Substitutions in a minibinder against the truncated hemoglobin GlbO

Target, group 2 truncated hemoglobin GlbO: MTGEPNTSPPTPPAPETPARTFYDEVGGAETFRRLTAVFYTEVARDEVLRPLYPEEDLAPAERRMRMFLEQYWGGPRTYSDERGHPRLRMRHNPFRVGPIERDAWLRCMHTAIASIDEETLDAPHRRALIDYMEMAAQSMMNSPI

Starting minibinder, 63 residues: MMTEAERLIDIIENSPDPEARKKAAFQAFFLFIHGGLGASSPEEDKRLFRVMFNQLVELRDAQ

Here is the predicted structure of the unmutated complex.
């Protein structure tokens, strides 16, 4: 009963097979688990980034990033189903990112991406992931309007 | 007294500037993954997620 989930409806025979997503093509849950585990290991040691995280324990941030990235790249929609949005901490400082923090964030992310072998994350998919992360880091900077 | 979620939603939904929408969507992404919560209600949180996610998917697909 654990194979094909009931969320994969026995739909009418659409013209194509169920499309493989980016998530499936790069090793699925295992890849995103490793990616975020290595990334947050690096963040925890980084003198620039660590102070920007208000939490003493980075595991919740790691879990949120993993679930988000999984869904974004075509994996489970777990992140959308989680509603844990207590109002606590709403007024805490926004995460501030300048060029120094952007570079540190990307360094940590490059280390994380490099930790996934080329058989699992091949060149085209690796490029796509890198491009996304570079765009995210650049766009997260506080910038003039 | 506007929440950060309200500000980001407004930019993502209403700004005519594509760069402003992109930055707001990534700022919302940052809030969601790094533990910052900018919403004052579950409905506002869901709305921010939806508009952010849709904007980021559009950017991915356009690139």
């Amino acid at each position: 009963m654990t194979g094909e989930p009931n969320t994969s409806p026995p739909t009418p025979p659409a013209p194509e097979t169920p499309a493989r997503t980016f998530y499936d093509e790069v090793g699925g849950a295992e890849t995103f688990r490793r990616l975020t585990a290595v990334f947050y290991t690096e963040v925890a040691r980084d003198e620039v980034l660590r102070p920007l995280y208000p939490e003493e324990d980075l595991a919740p941030a790691e879990r949120r990033m993993r679930m988000f990235l999984e869904q974004y790249w075509g994996g489970p929609r777990t992140y959308s189903d989680e509603r844990g949005h207590p109002r606590l901490r709403m007024r805490h400082n926004p995460f501030r990112v300048g060029p120094i923090e952007r570079d540190a964030w990307l360094r940590c992310m490059h280390t994380a991406i490099a930790s996934i072998d080329e058989e699992t994350l091949d060149a085209p998919h690796r490029r796509a992931l890198i491009d996304y992360m570079e765009m995210a880091a650049q766009s997260m900077m506080n910038s003039p309007i | 007294m506007m929440t950060e979620a309200e500000r980001l939603i407004d930019i993502i939904e209403n700004s005519p500037d594509p760069e402003a929408r992109k930055k707001a969507a990534f700022q919302a992404f940052f809030l969601f993954i790094h533990g910052g919560l900018g919403a004052s209600s579950p409905e506002e949180d869901k709305r921010l997620f939806r508009v952010m996610f849709n904007q980021l998917v559009e950017l991915r697909d356009a690139q």

The binder's second helix lay against target R64, M65, F68 and the helical stretch from Y132 to M140, also reaching Y53 and Y79. Its third helix covered target F68, Q71, Y72, W73 and Y79, and met a loop at H85. All structures were modelled, and all binding effects were predicted from them rather than measured.

Trial 1 made F26→N and S40→A in the binder. F26, in the second helix, had rested on target Y132, M135, A136 and S139, while loop residue S40 grazed R87. The predicted outcome for target engagement was a loss. N26 reached only S139, with a hydrogen bond, and A40 had no steady contact. The small amide probably could not replace the ring's broad packing.

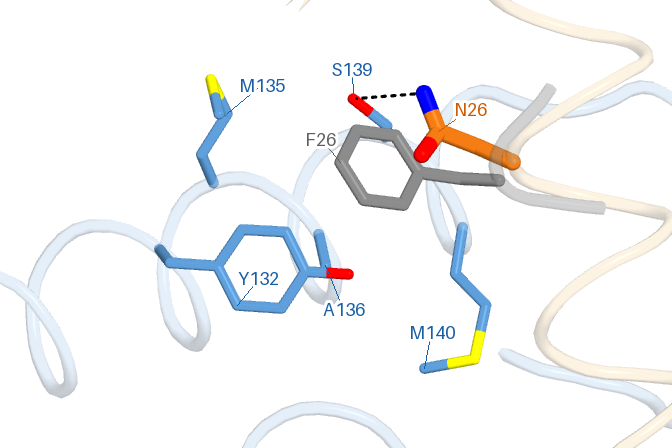
F26→N beside target Y132, M135, A136 and S139, with the old side chain gray, the new one orange and target residues blue. The close-ups each come from a single predicted structure, whose polar contacts are dashed; the text counts only contacts that most of the models share.

Trial 2 combined F53→L and R60→W in the third helix. F53 had touched target F68, Q71 and Y72, while R60 lay against Y72 and W73 and hydrogen-bonded to the Y72 backbone. The prediction was that the pair weakened binding. L53 kept the same partners, but W60 moved to target D131 and Y132, so losing the hold on Y72 may have contributed.

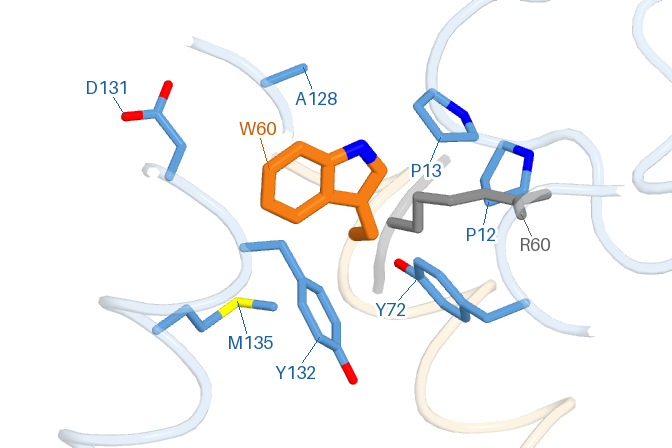
R60→W with target Y72, D131 and Y132.

Trial 3 made F29→W in the second helix, where phenylalanine had touched only target F68. Modelled in complex, the variant appeared to be a far stronger binder. W29 reached target M65, F68, L69, W105, Y132 and A136, suggesting that the larger indole filled a hydrophobic pocket between helices. This became the best design so far.

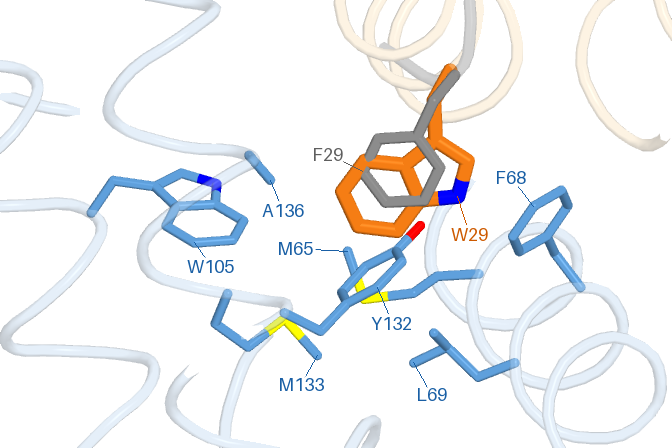
F29→W among target M65, F68, L69, W105, Y132 and A136.

Trial 4 paired E4→Q with F26→M. E4, in the first helix, had no steady contact, and F26 lay along the target helix bearing Y132. Computationally, this binder bound far less favorably than the best design so far. Q4 touched target I145, M26 kept the ring's partners, and binder K23 left target S139. A flexible chain may have fitted less snugly, though the contacts hardly explained so large a loss.

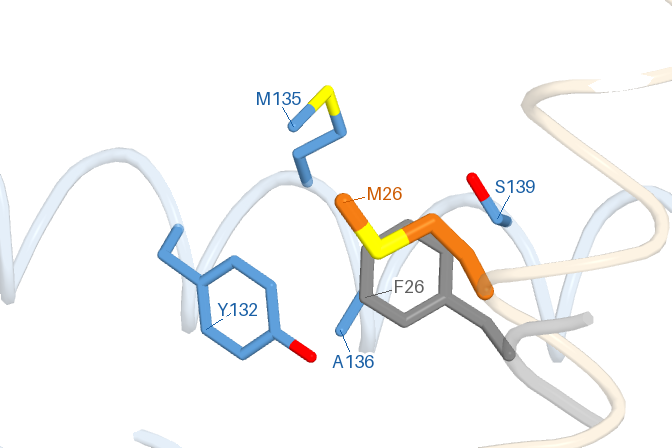
F26→M with target Y132, M135, A136 and S139.

Trial 5 made P42→E at the start of the third helix, where proline had no steady contact in the W29 design. Introducing it left predicted affinity about unchanged. E42 touched target H85 and binder W29 gained a hydrogen bond to target Y132, while binder K23 lost its packing. These changes may have cancelled, and proline stayed.

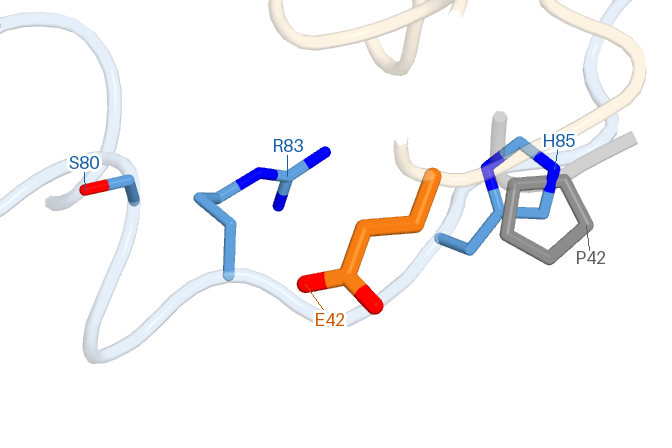
P42→E near target S80, R83 and H85.

Trial 6 combined W29→F and H34→N. W29 had filled its pocket, while H34, in the second helix, touched target Y40, Y53 and F95 and hydrogen-bonded to Y53. The computed result was a loss of engagement. F29 retained only F68, Y132 and A136 on the target, and N34 only Y53, hydrogen bond included. Both smaller residues probably buried less surface.

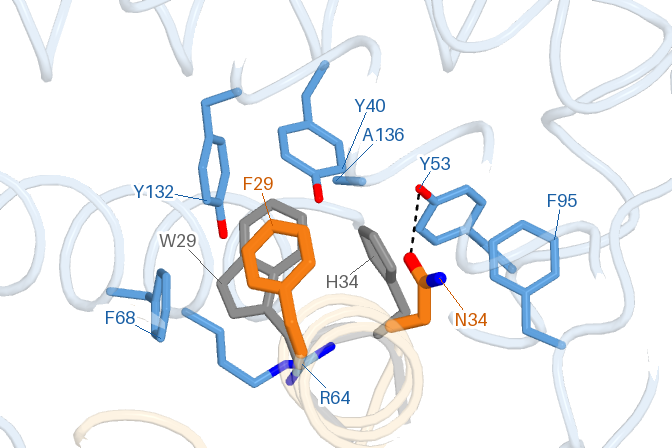
W29→F and H34→N with target Y40, Y53, F68, F95 and Y132.

Trial 7 made F32→R and I33→E in the second helix. Both old residues had touched target R64 and made backbone hydrogen bonds to it, with F32 also on Y79 and I33 on M65. The pair was predicted to weaken binding greatly. R32 hydrogen-bonded to the target R83 backbone, and E33 to Y79 while forming a salt bridge with R64. However, the pose shifted and binder F49 and M52 left target F68. Polar links apparently could not replace hydrophobic packing here.

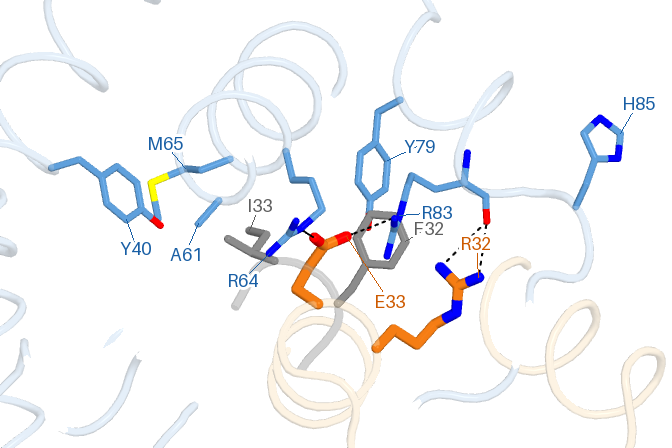
F32→R and I33→E with target R64, M65, Y79 and R83.

Trial 8 paired F26→Y with V57→K. F26 had covered target Y132, M135, A136 and S139, and V57, in the third helix, touched Y72. The modelled variant seemed a far weaker binder. Y26 kept the same partners, K57 only brushed Y72, and binder W29 and F30 lost target Y132 and W105, respectively. Either the added hydroxyl or the charge could have unsettled these largely nonpolar contacts.

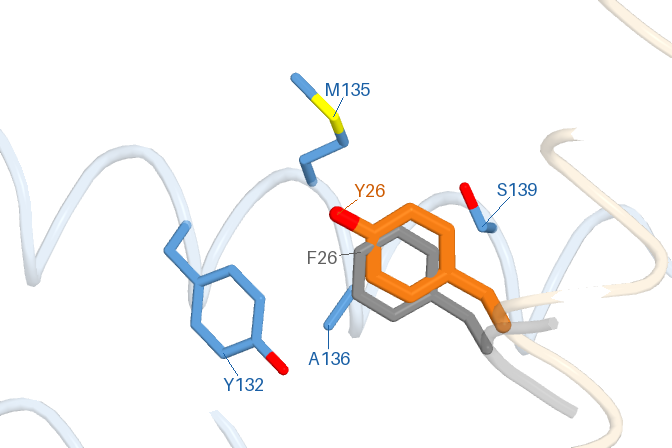
F26→Y with target Y132, M135, A136 and S139.

Trial 9 combined G36→W and R60→Y. Loop residue G36 had grazed target M90, and R60 held Y72 and W73. In the computation, binding was far less favorable than for the best design so far. W36 spread over target L52, Y53, P54, N93 and F95, but Y60 kept only W73, and binder W29, F30 and F32 lost some interactions. Loop bulk may have disturbed the second helix, or the lost arginine hydrogen bond may have mattered.

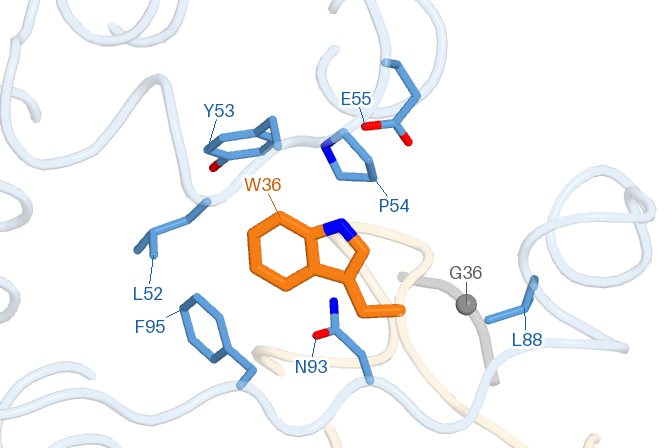
G36→W near target L52, Y53, P54, N93 and F95, with the old binder laid onto the new pose.

Trial 10 made L37→I and F53→T. Loop residue L37 had brushed target M90, and F53 covered F68, Q71 and Y72. Introducing the pair decreased predicted affinity. I37 remained marginal and T53 reached only F68. Threonine was probably too small and polar for this patch, and new hydrogen bonds from binder D45 and K46 did not compensate.

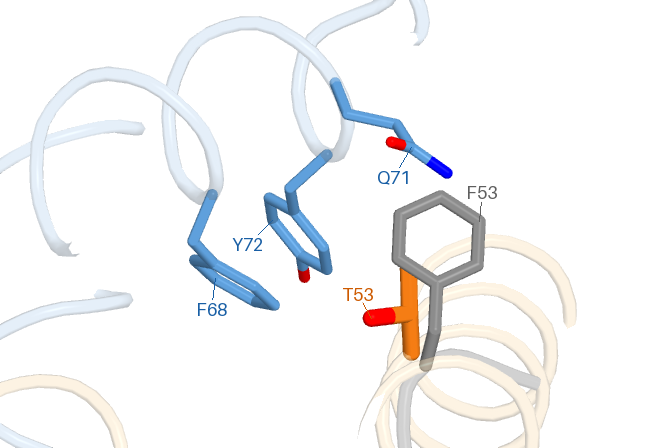
F53→T with target F68, Q71 and Y72.

Trial 11 made G38→Y at a loop position with no steady target contact. The predicted outcome was poorer engagement. Y38 reached target R89 and H92, but binder W29 lost target M65 and binder L56 lost target F68. The loop may have needed glycine's flexibility to seat both helices.

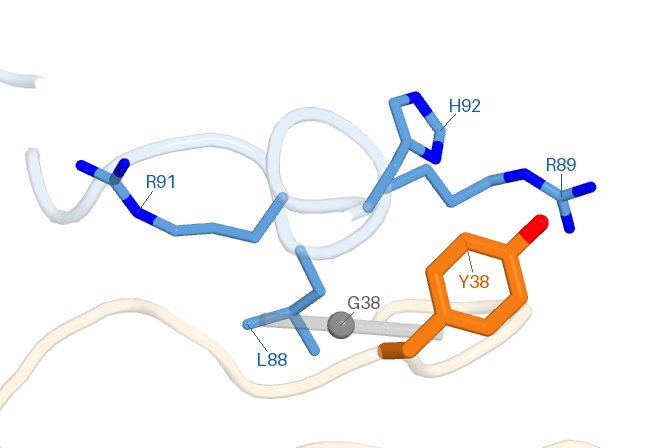
G38→Y near target R89 and H92.

Trial 12 paired H34→R with F49→Y. H34 had touched target Y40, Y53 and F95, and F49, in the third helix, lay on F68 and Y79. The prediction was that these strengthened binding. R34 lay against Y53 and F95 and made a backbone hydrogen bond to target R64. Y49 kept its packing and added a hydrogen bond to target Q71. Either new polar link could have helped, and both substitutions joined W29 in the best design so far.

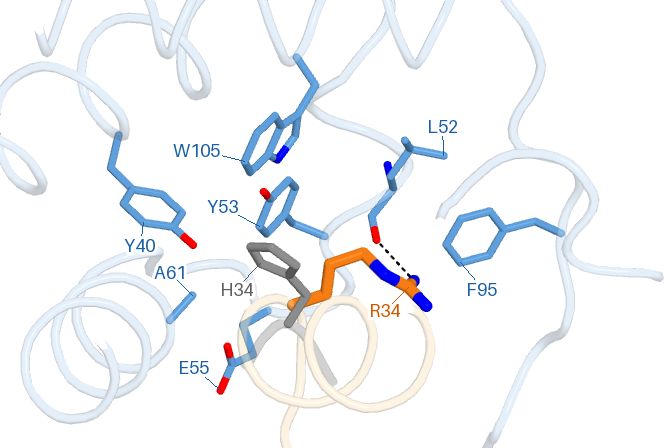
H34→R with target Y40, L52, Y53 and F95.

Trial 13 combined F32→Y and K46→A. F32 had touched target R64 and Y79, while K46, in the third helix, touched R83 and G84 and hydrogen-bonded to the E82 backbone. Modelled with the target, the variant seemed about as good a binder. The pose shifted and A46 lost contact, but Y32 preserved the ring's interactions, suggesting that the lysine was dispensable. Neither substitution was kept.

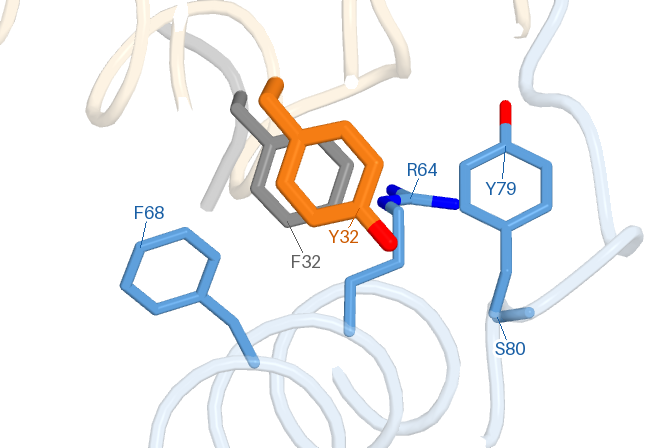
F32→Y with target R64, F68 and Y79.

Trial 14 made K23→N and L56→F. K23, in the second helix, had grazed target S139 and M141, and L56, in the third, touched F68 and Y72. Computationally, the variant bound less favorably than the best design so far. N23 hydrogen-bonded to S139 and F56 added target Y132, but binder V57 lost Y72. The larger ring may have displaced its neighbor.

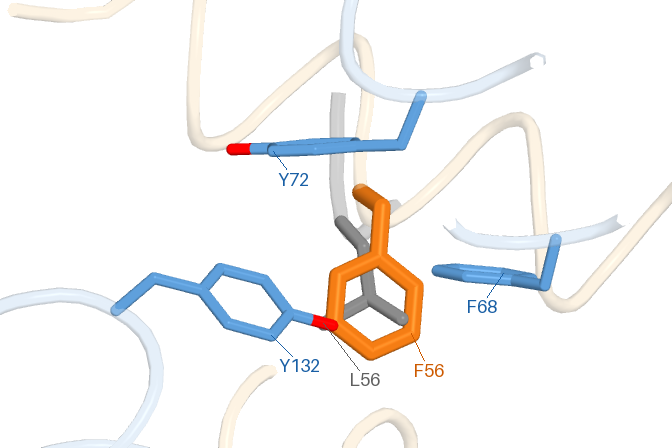
L56→F with target F68, Y72 and Y132.

Trial 15 paired P42→E with R50→D in the third helix. P42 by now rested on target G84 and P86, and R50 had no steady contact. Introducing both left expected affinity about the same. E42 made a backbone hydrogen bond to target R83, and D50 brushed S80. New hydrogen bonds from the binder's loop perhaps balanced contacts lost by binder D45. Neither substitution was retained.

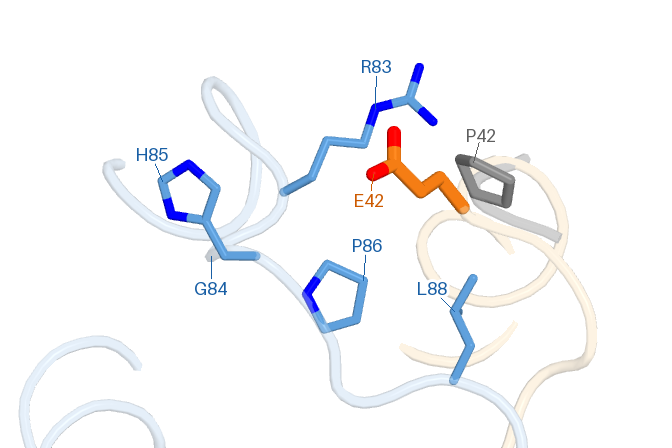
P42→E near target R83, G84, H85 and P86.

Trial 16 made F53→V alone, replacing the ring that covered target F68, Q71 and Y72. The modelled outcome was a loss of engagement. V53 kept F68 and Q71 but missed Y72. Since valine is also hydrophobic, reach probably mattered here.

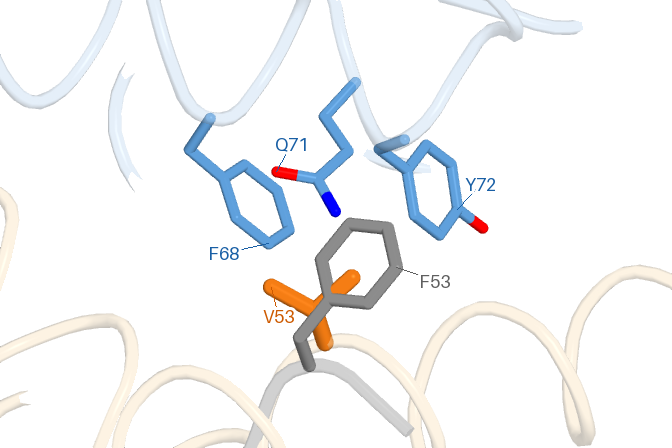
F53→V with target F68, Q71 and Y72.

Trial 17 combined S40→D and P42→E. S40 had grazed target P86, and P42 touched G84 and P86. The pair was predicted to strengthen binding. D40 brushed target R87 and R89, while E42 formed a salt bridge with R83 and hydrogen-bonded to the G84 backbone. Two acids plausibly suited this arginine-rich loop. E42 had brought no gain earlier and D40 was never tried alone, so the credit went to the pair, which was carried forward.

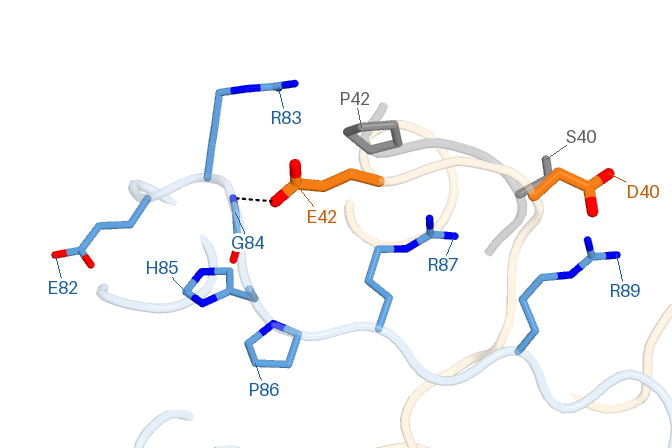
S40→D and P42→E with target R83, G84, R87 and R89.

Trial 18 made R34→N and E42→P. R34 had rested on target Y53 and F95 and hydrogen-bonded to the backbones of L52, N93 and P94, while E42 paired with R83. Introducing these lowered predicted affinity. N34 made only a backbone hydrogen bond to target R91, P42 touched target R87, and binder Q27 lost contacts. Losing the arginine's network, the salt bridge or both probably accounted for it.

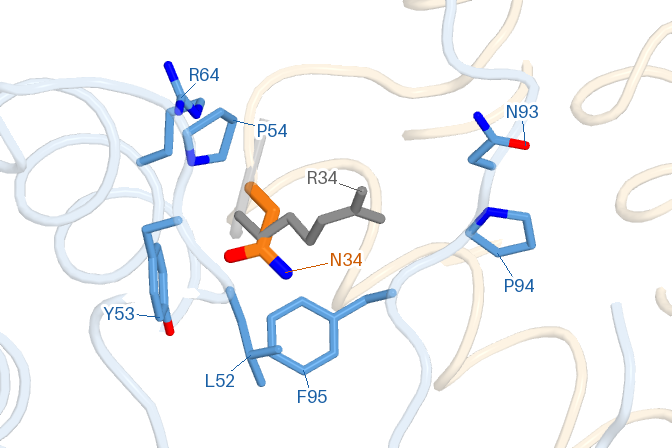
R34→N with target L52, Y53, N93, P94 and F95.

The best design overall came from trial 17. It carried F29→W, H34→R, S40→D, P42→E and F49→Y, had a confidently modelled interface, and was predicted to bind far better than the start.

Final sequence: MMTEAERLIDIIENSPDPEARKKAAFQAWFLFIRGGLGADSEEEDKRLYRVMFNQLVELRDAQ

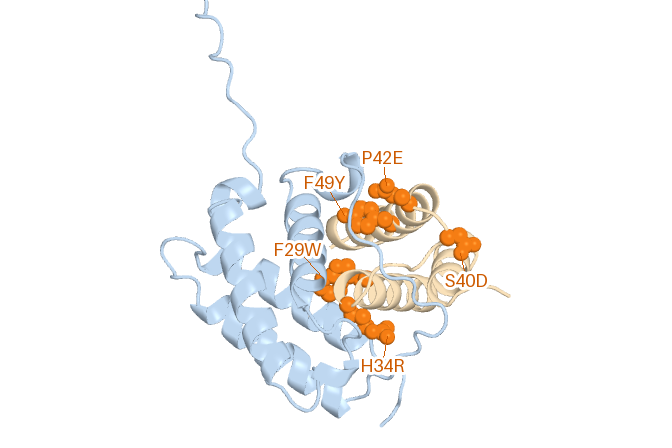
The whole final complex, with the target pale blue, the binder pale orange and side chains that differ from the start as orange spheres.

The predictions favored an aromatic, hydrophobic core on the binder. The clearest preference was tryptophan at 29, in the pocket lined by target M65, F68, W105, Y132 and A136. Phenylalanine was favored at 53, spanning target F68, Q71 and Y72. On the evidence of paired substitutions, so were phenylalanine at 26, an aromatic ring at 32, and aliphatic side chains at 33, 56 and 57.

Around that core, also judged from pairs, the predictions favored arginine at 34 and 60 to reach target backbone, tyrosine at 49 to hydrogen-bond with target Q71, and acids at 40 and 42 facing the target's arginine-rich loop. They went against smaller side chains at 29 or 53, variants with charges at 32, 33 or 57, and those with bulky rings replacing the loop glycines at 36 or 38, even when new contacts formed.